The binder covers a mostly helical surface of a STAS/SEC14 domain-containing protein from Moorena, where acidic side chains lie beside hydrophobic patches and a loop near the chain's end. It is a 67-residue minibinder that meets this surface mainly through helices 1 and 3.

Target sequence: MENLKVEAQLSYDQLLRAVEQLSLSELEKVGAYIISLQAQRKAPSLSSDQARLLITINQGVPADIQNRYDELIQKRKMETLTAEQYKELLALSDQVETIEAKRVEAMAELARLRQISLSTLMADLDIHLPGNV

Starting binder sequence: GTSFRRLAYIAILDFLENGIEDREAAVAAARRILREFPDDFPPDPEDFERKVDRLAAVGLRVRKLLQ

Here is the predicted structure of the unmutated complex.
């Protein structure tokens, strides 16, 4: 009888301990849901479009794509990349750059919808501008 | 190396500060920016030009959104 526990009565500490037991995939899903819920509560009239933009901004490059890309970048640095792996790296670069472009565009669109500057939005989301000359 | 997201931020700020509004100026600025950040990626002319075009397009699109 696994579900005799009271589903509606969790302390904050019990919730945190349960979250710690989630797989990476489950954590990613819960994180996306939390972001959407926060957006709805902070601006009750906030459209689902703004919640979707936040998910895009925070989700990023899928872990398997990022890991393979990073691996091939290391092989290139060590000059052990084969010709076939070089072609693979070019394809992964295109995928990563496309995803990152969509994230930047989503940030800009969210800033426009919130009627704030892109710089202010980046600060609100704790996104740091890269160093500049 | 420098991520494309960081390069896009740099381009957006550059396009706003310098009033870059047309494609040719955006491509020239994007090429200049990419050359300042020689990443770990070997120079493949086709890949370099794809990055230039993508960076220019993102910079112009975002500039229009923020106008």
């Amino acid at each position: 009888m696994e579900n005799l526990k009271v589903e509606a009565q969790l302390s904050y500490d019990q919730l945190l301990r349960a979250v710690e037991q989630l797989s990476l995939s489950e954590l990613e899903k819960v994180g996306a849901y939390i972001i959407s819920l926060q957006a709805q509560r902070k601006a009750p009239s906030l459209s689902s479009d703004q919640a979707r933009l936040l998910i895009t901004i925070n989700q990023g490059v899928p872990a398997d794509i990022q890991n393979r890309y990073d691996e091939l970048i290391q092989k290139r640095k060590m000059e052990t990349l084969t010709a076939e792996q070089y072609k693979e790296l070019l394809a992964l670069s295109d995928q990563v750059e496309t995803i990152e472009a969509k994230r930047v565009e989503a940030m800009a669109e969210l800033a426009r919808l919130r009627q704030i500057s892109l710089s202010t939005l980046m600060a609100d989301l704790d996104i740091h501008l890269p160093g500049n000359v | 190396g420098t991520s494309f997201r960081r390069l896009a931020y740099i381009a957006i700020l550059d396009f706003l500060e310098n009033g870059i509004e047309d494609r040719e100026a955006a491509v020239a600025a994007a090429r200049r920016i990419l050359r300042e950040f020689p990443d770990d990626f070997p120079p493949d002319p086709e890949d370099f030009e794809r990055k230039v075009d993508r960076l220019a397009a993102v910079g112009l699109r975002v500039r229009k959104l923020l106008q």

All structures and effects on binding described here are computed, not measured. Each design adds swaps to the best design so far, initially the starting binder, and is compared with it. Swapped residues always belong to the binder, and the partners they contact belong to the target.

## Design 1

In F41→L + R54→H, loop residue F41 has no steady partner, while R54 in helix 3 forms salt bridges with target D94 and E97. If these swaps are made, binding is likely to be poorer. The variant cannot be placed reliably. Histidine, shorter and mostly neutral, probably cannot sustain those bridges.

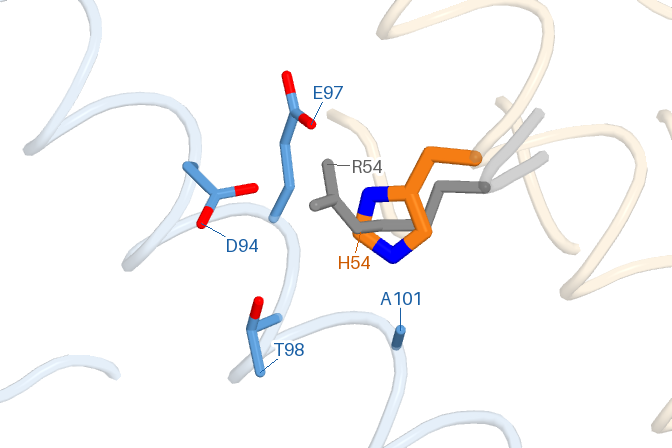
R54→H near target D94, E97, T98 and A101, with the old side chain gray, the new one orange and target residues blue. The close-ups each come from a single predicted structure, whose polar contacts are dashed; some don't hold up in repeat predictions, and the text doesn't count them.

## Design 2

F4→I + K51→E + V58→S + R61→H alters both helices. F4 lies against target E97, E100 and A101, V58 touches A101, and K51 and R61 pair with E97 and E105, respectively. Together, the swaps are predicted to impair binding severely. No dependable pose emerges, but placing a negative charge at E97 while shrinking nonpolar contacts is a plausible cause.

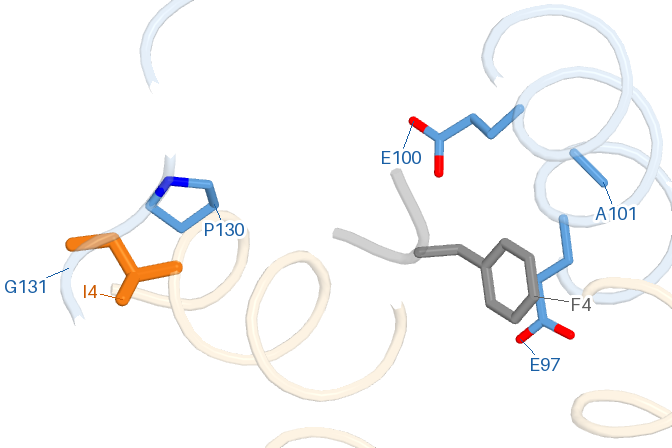
F4→I laid onto the earlier pose, with target E97, E100, A101 and P130.

## Design 3

F4→L + R6→V + D47→K + V58→E again changes F4 and V58, along with R6, which grazes target P130, and D47, which rests on L90. Predicted affinity stands far below that of the best design so far. The binding geometry is uncertain. A glutamate facing A101 may be unwelcome on this already acidic helix.

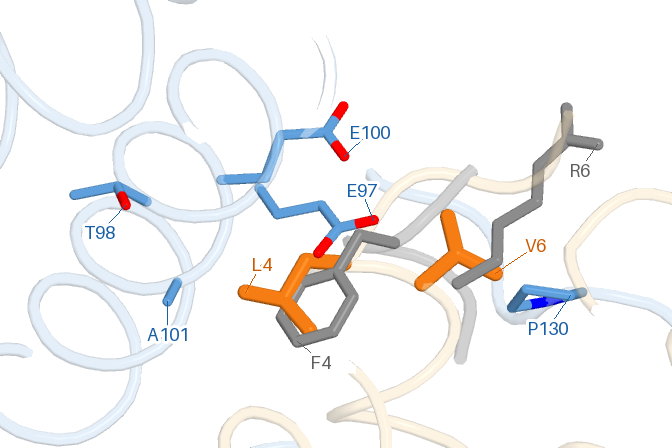
R6→V and F4→L laid onto the earlier pose, with target E97, E100, A101 and P130.

## Design 4

F4→N + F41→D + R54→Y + V62→Y replaces both phenylalanines, the bridging R54, and V62, which sits against target E105 and A108. Versus the best design so far, the variant is expected to bind much more weakly. Its position is unresolved, and lost charge pairing, lost aromatic surface and crowding near A108 could all contribute.

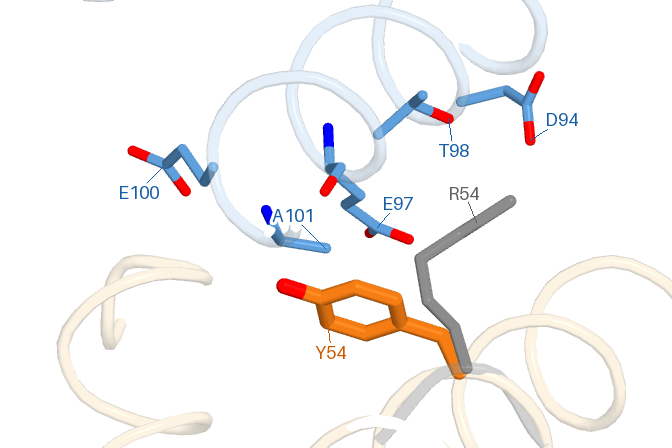
R54→Y laid onto the earlier pose, with target D94, E97, T98 and A101.

## Design 5

R6→K + R54→Q keeps the charge beside target P130 but removes the one bridging D94 and E97. With these swaps, binding is likely to be poorer. The complex is not modelled reliably. Glutamine can hydrogen-bond but cannot form salt bridges, making it the likelier cause.

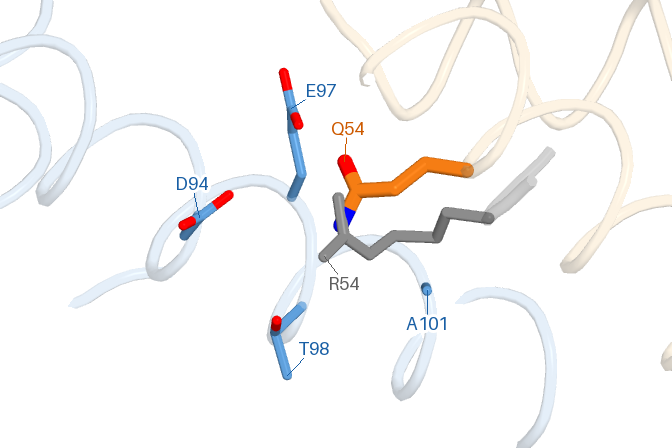
R54→Q near target D94, E97, T98 and A101.

## Design 6

S3→L + P42→K changes two loop residues: S3 has no steady partner, and P42 only brushes target R76. Introducing the pair is predicted to impair binding. L3 reaches target P130, K42 still brushes R76, and binder F41 gains contact with I73. These contacts do not explain the decline.

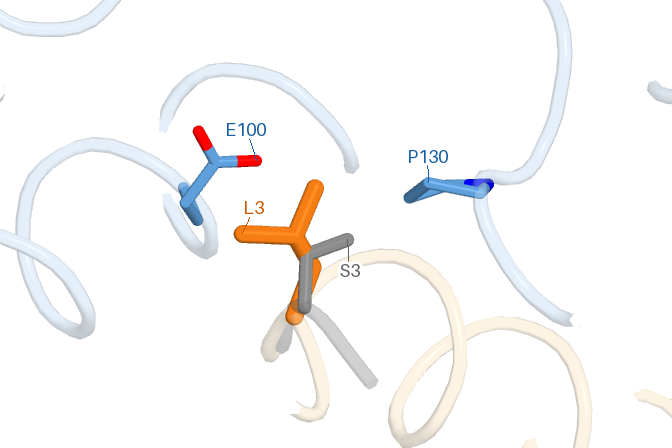
S3→L near target E100 and P130.

## Design 7

In I12→M + D44→R + K51→R + L66→I, I12 and L66 both touch target L118, loop residue D44 touches Y86, and K51 pairs with E97. Predicted affinity stands about level with that of the best design so far, which is retained. M12 adds target V104, R44 gains a backbone hydrogen bond with Y86, R51 keeps the salt bridge, and I66 moves to A108. Binder F4 and R5 lose some packing, perhaps offsetting the gains.

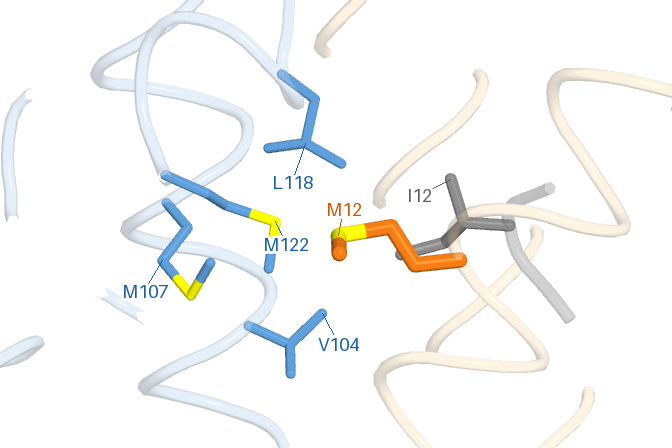
I12→M near target V104, M107, L118 and M122.

## Design 8

I10→E + R54→S changes a helix 1 residue with no steady partner and the arginine bridging target D94 and E97. Against the best design so far, the variant is expected to bind more weakly. E10 makes no steady contact, and S54 scarcely reaches E97. Binder R50 picks up a salt bridge to E97, apparently without making up for R54, although E10 could also affect the fold.

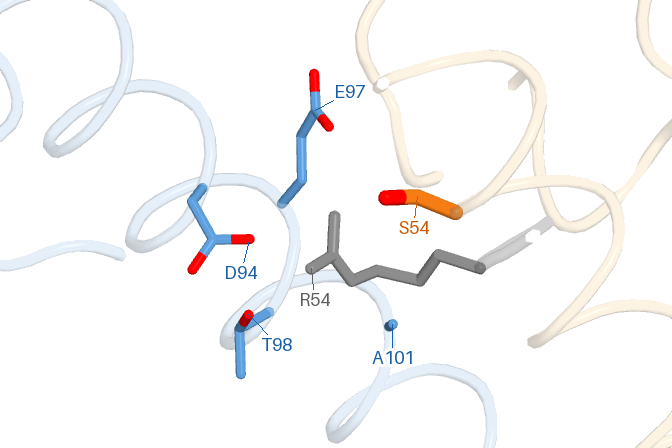
R54→S near target D94, E97, T98 and A101.

## Design 9

S3→K + V62→W replaces a serine with no steady partner and the valine against target E105 and A108. If both are swapped, binding is likely to be much poorer. No trustworthy pose results. Like the earlier tyrosine, tryptophan may be too large where the helices approach closely.

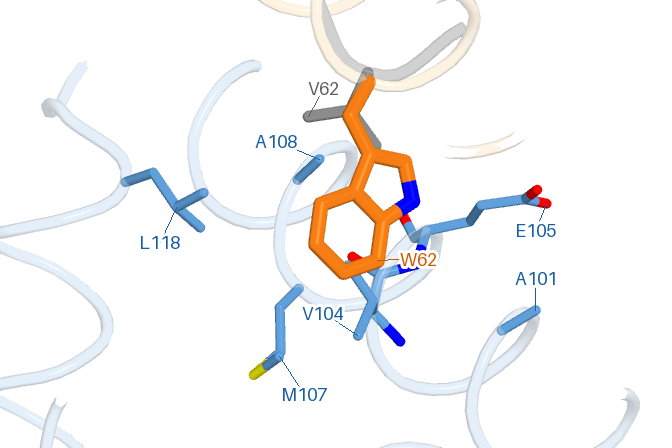
V62→W laid onto the earlier pose, with target V104, E105, A108 and L118.

## Design 10

F4→Y + L65→I modifies the ring lying on target E97, E100 and A101 and a helix 3 leucine that only skims E105, A108, E109 and R112. The pair is predicted to improve binding greatly, and both swaps carry forward. I65 now packs against those same residues, while Y4 keeps E97 and binder V62 gains V104. Isoleucine's branching near the backbone may fit this surface more snugly, but neither swap is tested alone.

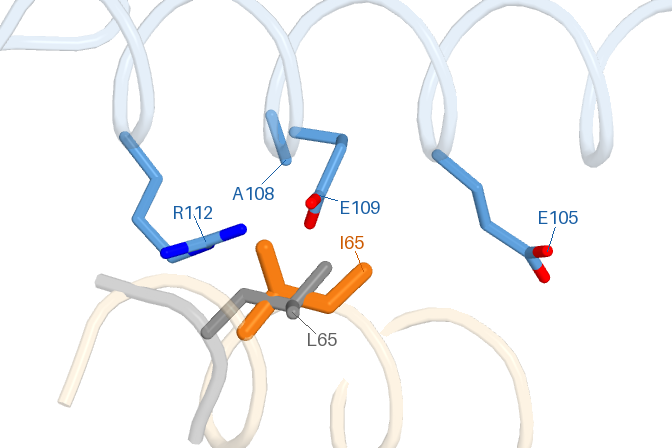
L65→I near target E105, A108, E109 and R112.

## Design 11

D44→E + R54→S + R61→L + L66→A changes the hydrogen-bond partner of target Y86, the arginines pairing with D94, E97 and E105, and a leucine now on A108. Predicted affinity stands far below that of the best design so far. The pose is uncertain, but helix 3 probably loses much of its attraction to the acidic surface.

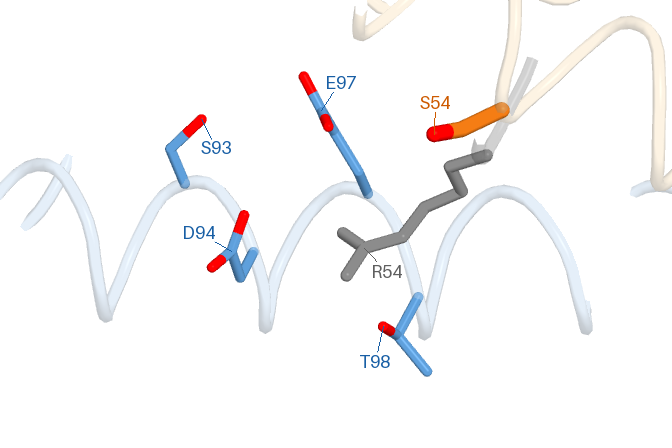
R54→S near target S93, D94, E97 and T98.

## Design 12

T2→S + R6→Y + A8→L + I12→V reworks helix 1 and the loop before it. T2 has no steady partner, R6 grazes target L129, P130 and N132, A8 grazes V104, and I12 touches L118. Versus the best design so far, the variant is expected to bind more tightly, and all four swaps are kept. Y6 lies against target L129 and P130, and L8 against E100, while S2 and V12 make only light contact. Binder Y9 gains a hydrogen bond to R103 and contact with I127, suggesting a better-seated helix.

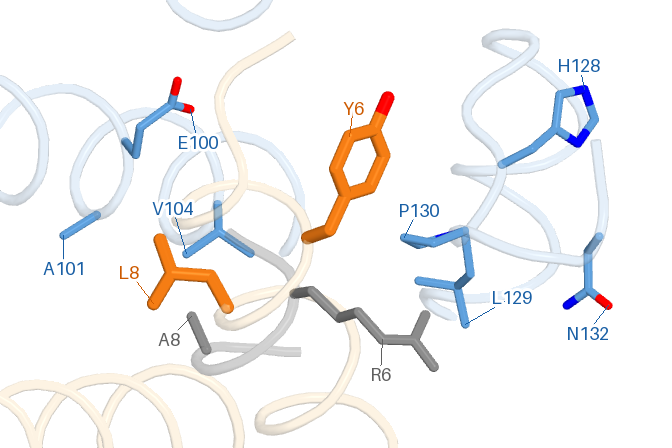
R6→Y and A8→L near target E100, V104, L129 and P130.

## Design 13

In S2→L + L8→A + I10→L + L13→Y, S2 and I10 make only glancing contacts, L8 touches target E100, and L13 lies on L118 and M122. With these swaps, binding is likely to be poorer. The binder shifts: A8 meets target V104, but L2, L10 and Y13 have no steady partners, and binder Y9 loses R103, V104 and M107. Tyrosine may fit the L118 patch less well than leucine.

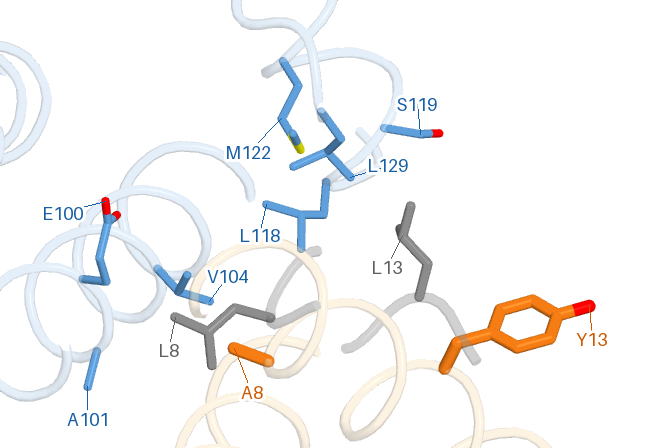
L8→A and L13→Y near target E100, V104, L118 and M122.

## Design 14

G1→S + D40→E + D47→E changes the free first residue, a loop aspartate with a backbone hydrogen bond to target R76, and the aspartate on L90. These swaps are predicted to improve binding and are carried forward. E40 touches and hydrogen-bonds to target Y69, S1 brushes D70, and E47 keeps L90 despite nearing the like-charged E97. Glutamate's extra reach may help, as may new contacts of binder Y4 with V96 and V12 with V104.

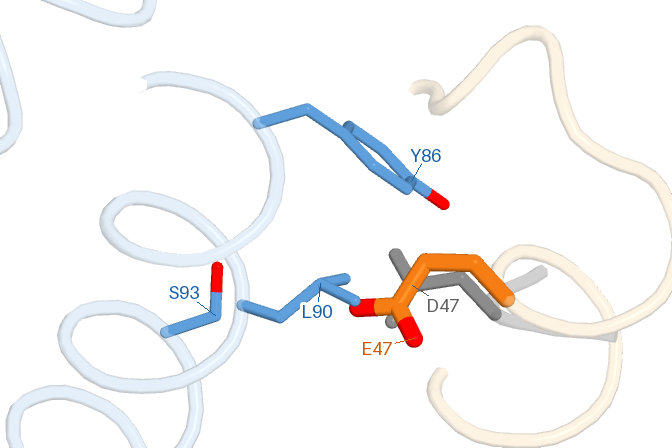
D47→E near target Y86, L90 and S93.

## Design 15

In R5→M + Y6→R + V12→I + D39→P, R5 pairs with target E100 close to R103, Y6 touches P130, and V12 touches V104. Loop residue D39 engages I73, R76 and K77, the last through a salt bridge. Predicted affinity stands below that of the best design so far. In a shifted pose, M5 gains nonpolar contacts, R6 hydrogen-bonds to the P130 backbone and I12 meets L118. However, P39 has no steady partner and binder Y9 loses R103 and V104, so the lost polar links probably outweigh the gains.

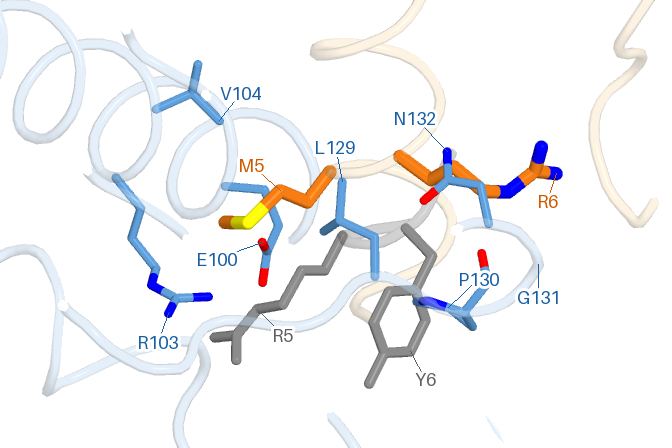
R5→M and Y6→R near target E100, R103, V104 and P130.

## Design 16

L16→I + K51→H alters a helix 1 leucine on target L118 and the lysine paired with E97. Against the best design so far, the variant is expected to bind more weakly. I16 keeps L118, but H51 offers E97 only a hydrogen bond, and binder D39 loses I73 and R76. Since arginine appeared tolerable at 51, positive charge probably matters there.

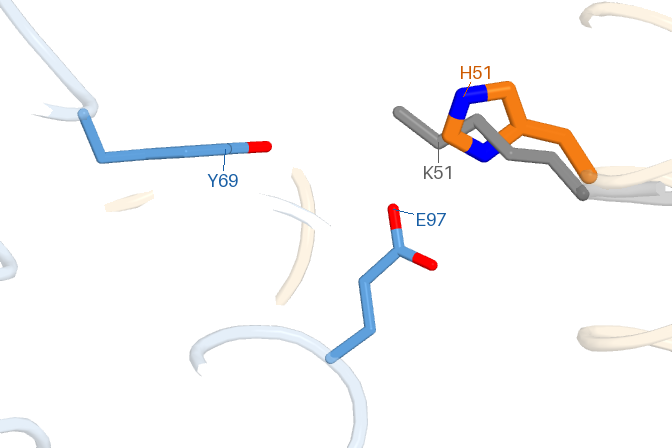
K51→H near target Y69 and E97.

## Design 17

Y6→R + I10→E + K51→A + R54→S changes the ring on target P130, an isoleucine grazing L129, and two basic residues paired with E97. R54 also engages D94 and T98. If these swaps are made, binding is likely to be poorer. R6 keeps P130, but E10 and A51 lack steady partners, S54 hardly reaches E97, and binder L13 leaves L118 and M122. The missing salt bridges are a likely cause.

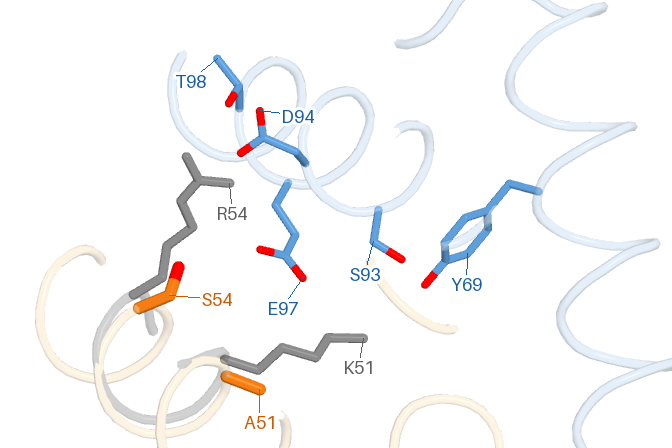
R54→S and K51→A near target D94, E97 and T98.

## Design 18

In Y9→D + F41→Y + R50→A + V62→P, Y9 hydrogen-bonds to target R103 and lies among V104, M107, M122, I127 and L129. F41 brushes R76, R50 pairs with E97, and V62 touches V104, E105 and A108. The combination is predicted to impair binding severely. The variant has no reliable placement. Aspartate would put a charge in a hydrophobic patch, and proline could distort helix 3.

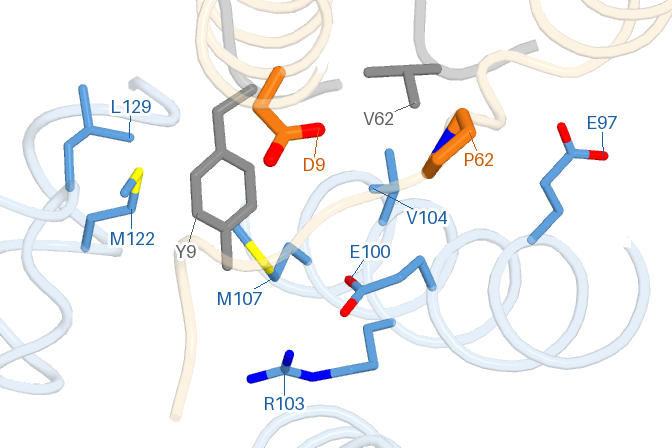
Y9→D and V62→P with target R103, V104, M107, M122 and L129.

## The best design overall

Design 14, which includes the swaps of designs 10 and 12, is the best overall. Its interface is modelled with confidence, and it is predicted to bind far better than the starting binder.

Final binder sequence: SSSYRYLLYIAVLDFLENGIEDREAAVAAARRILREFPDEFPPDPEEFERKVDRLAAVGLRVRKILQ

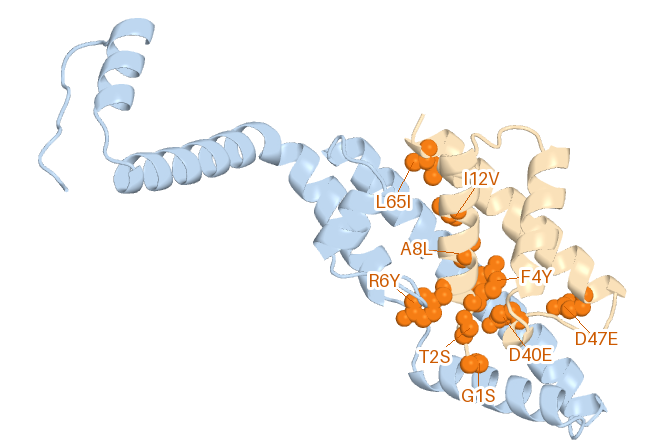
The final complex, with the target pale blue, the binder pale orange and side chains that differ from the start as orange spheres.

## What the target wants

Because swaps always come in groups, single-position preferences remain inferences. On helix 3, the predictions favor long, positive side chains facing target D94 and E97, especially arginine at binder position 54 and lysine or arginine at 51, supported by R50. Further along, they favor compact hydrophobic residues against target A101, V104 and A108, namely binder V58, V62 and I65, with R61 beside target E105.

On helix 1, they favor tyrosines at 4, 6 and 9, with Y9 spanning target R103 and the hydrophobic patch around M107 and M122. Binder L8, V12, L13 and L16 extend the nonpolar face across target V104 and L118. In the binder's loop, acidic D39, E40 and D44 suit target K77, Y69 and Y86, respectively.

The predictions argue against removing positive charge at binder positions 51 or 54, losing the ring at 4 or 9, putting polar residues at 58, and placing a bulky aromatic or proline at 62.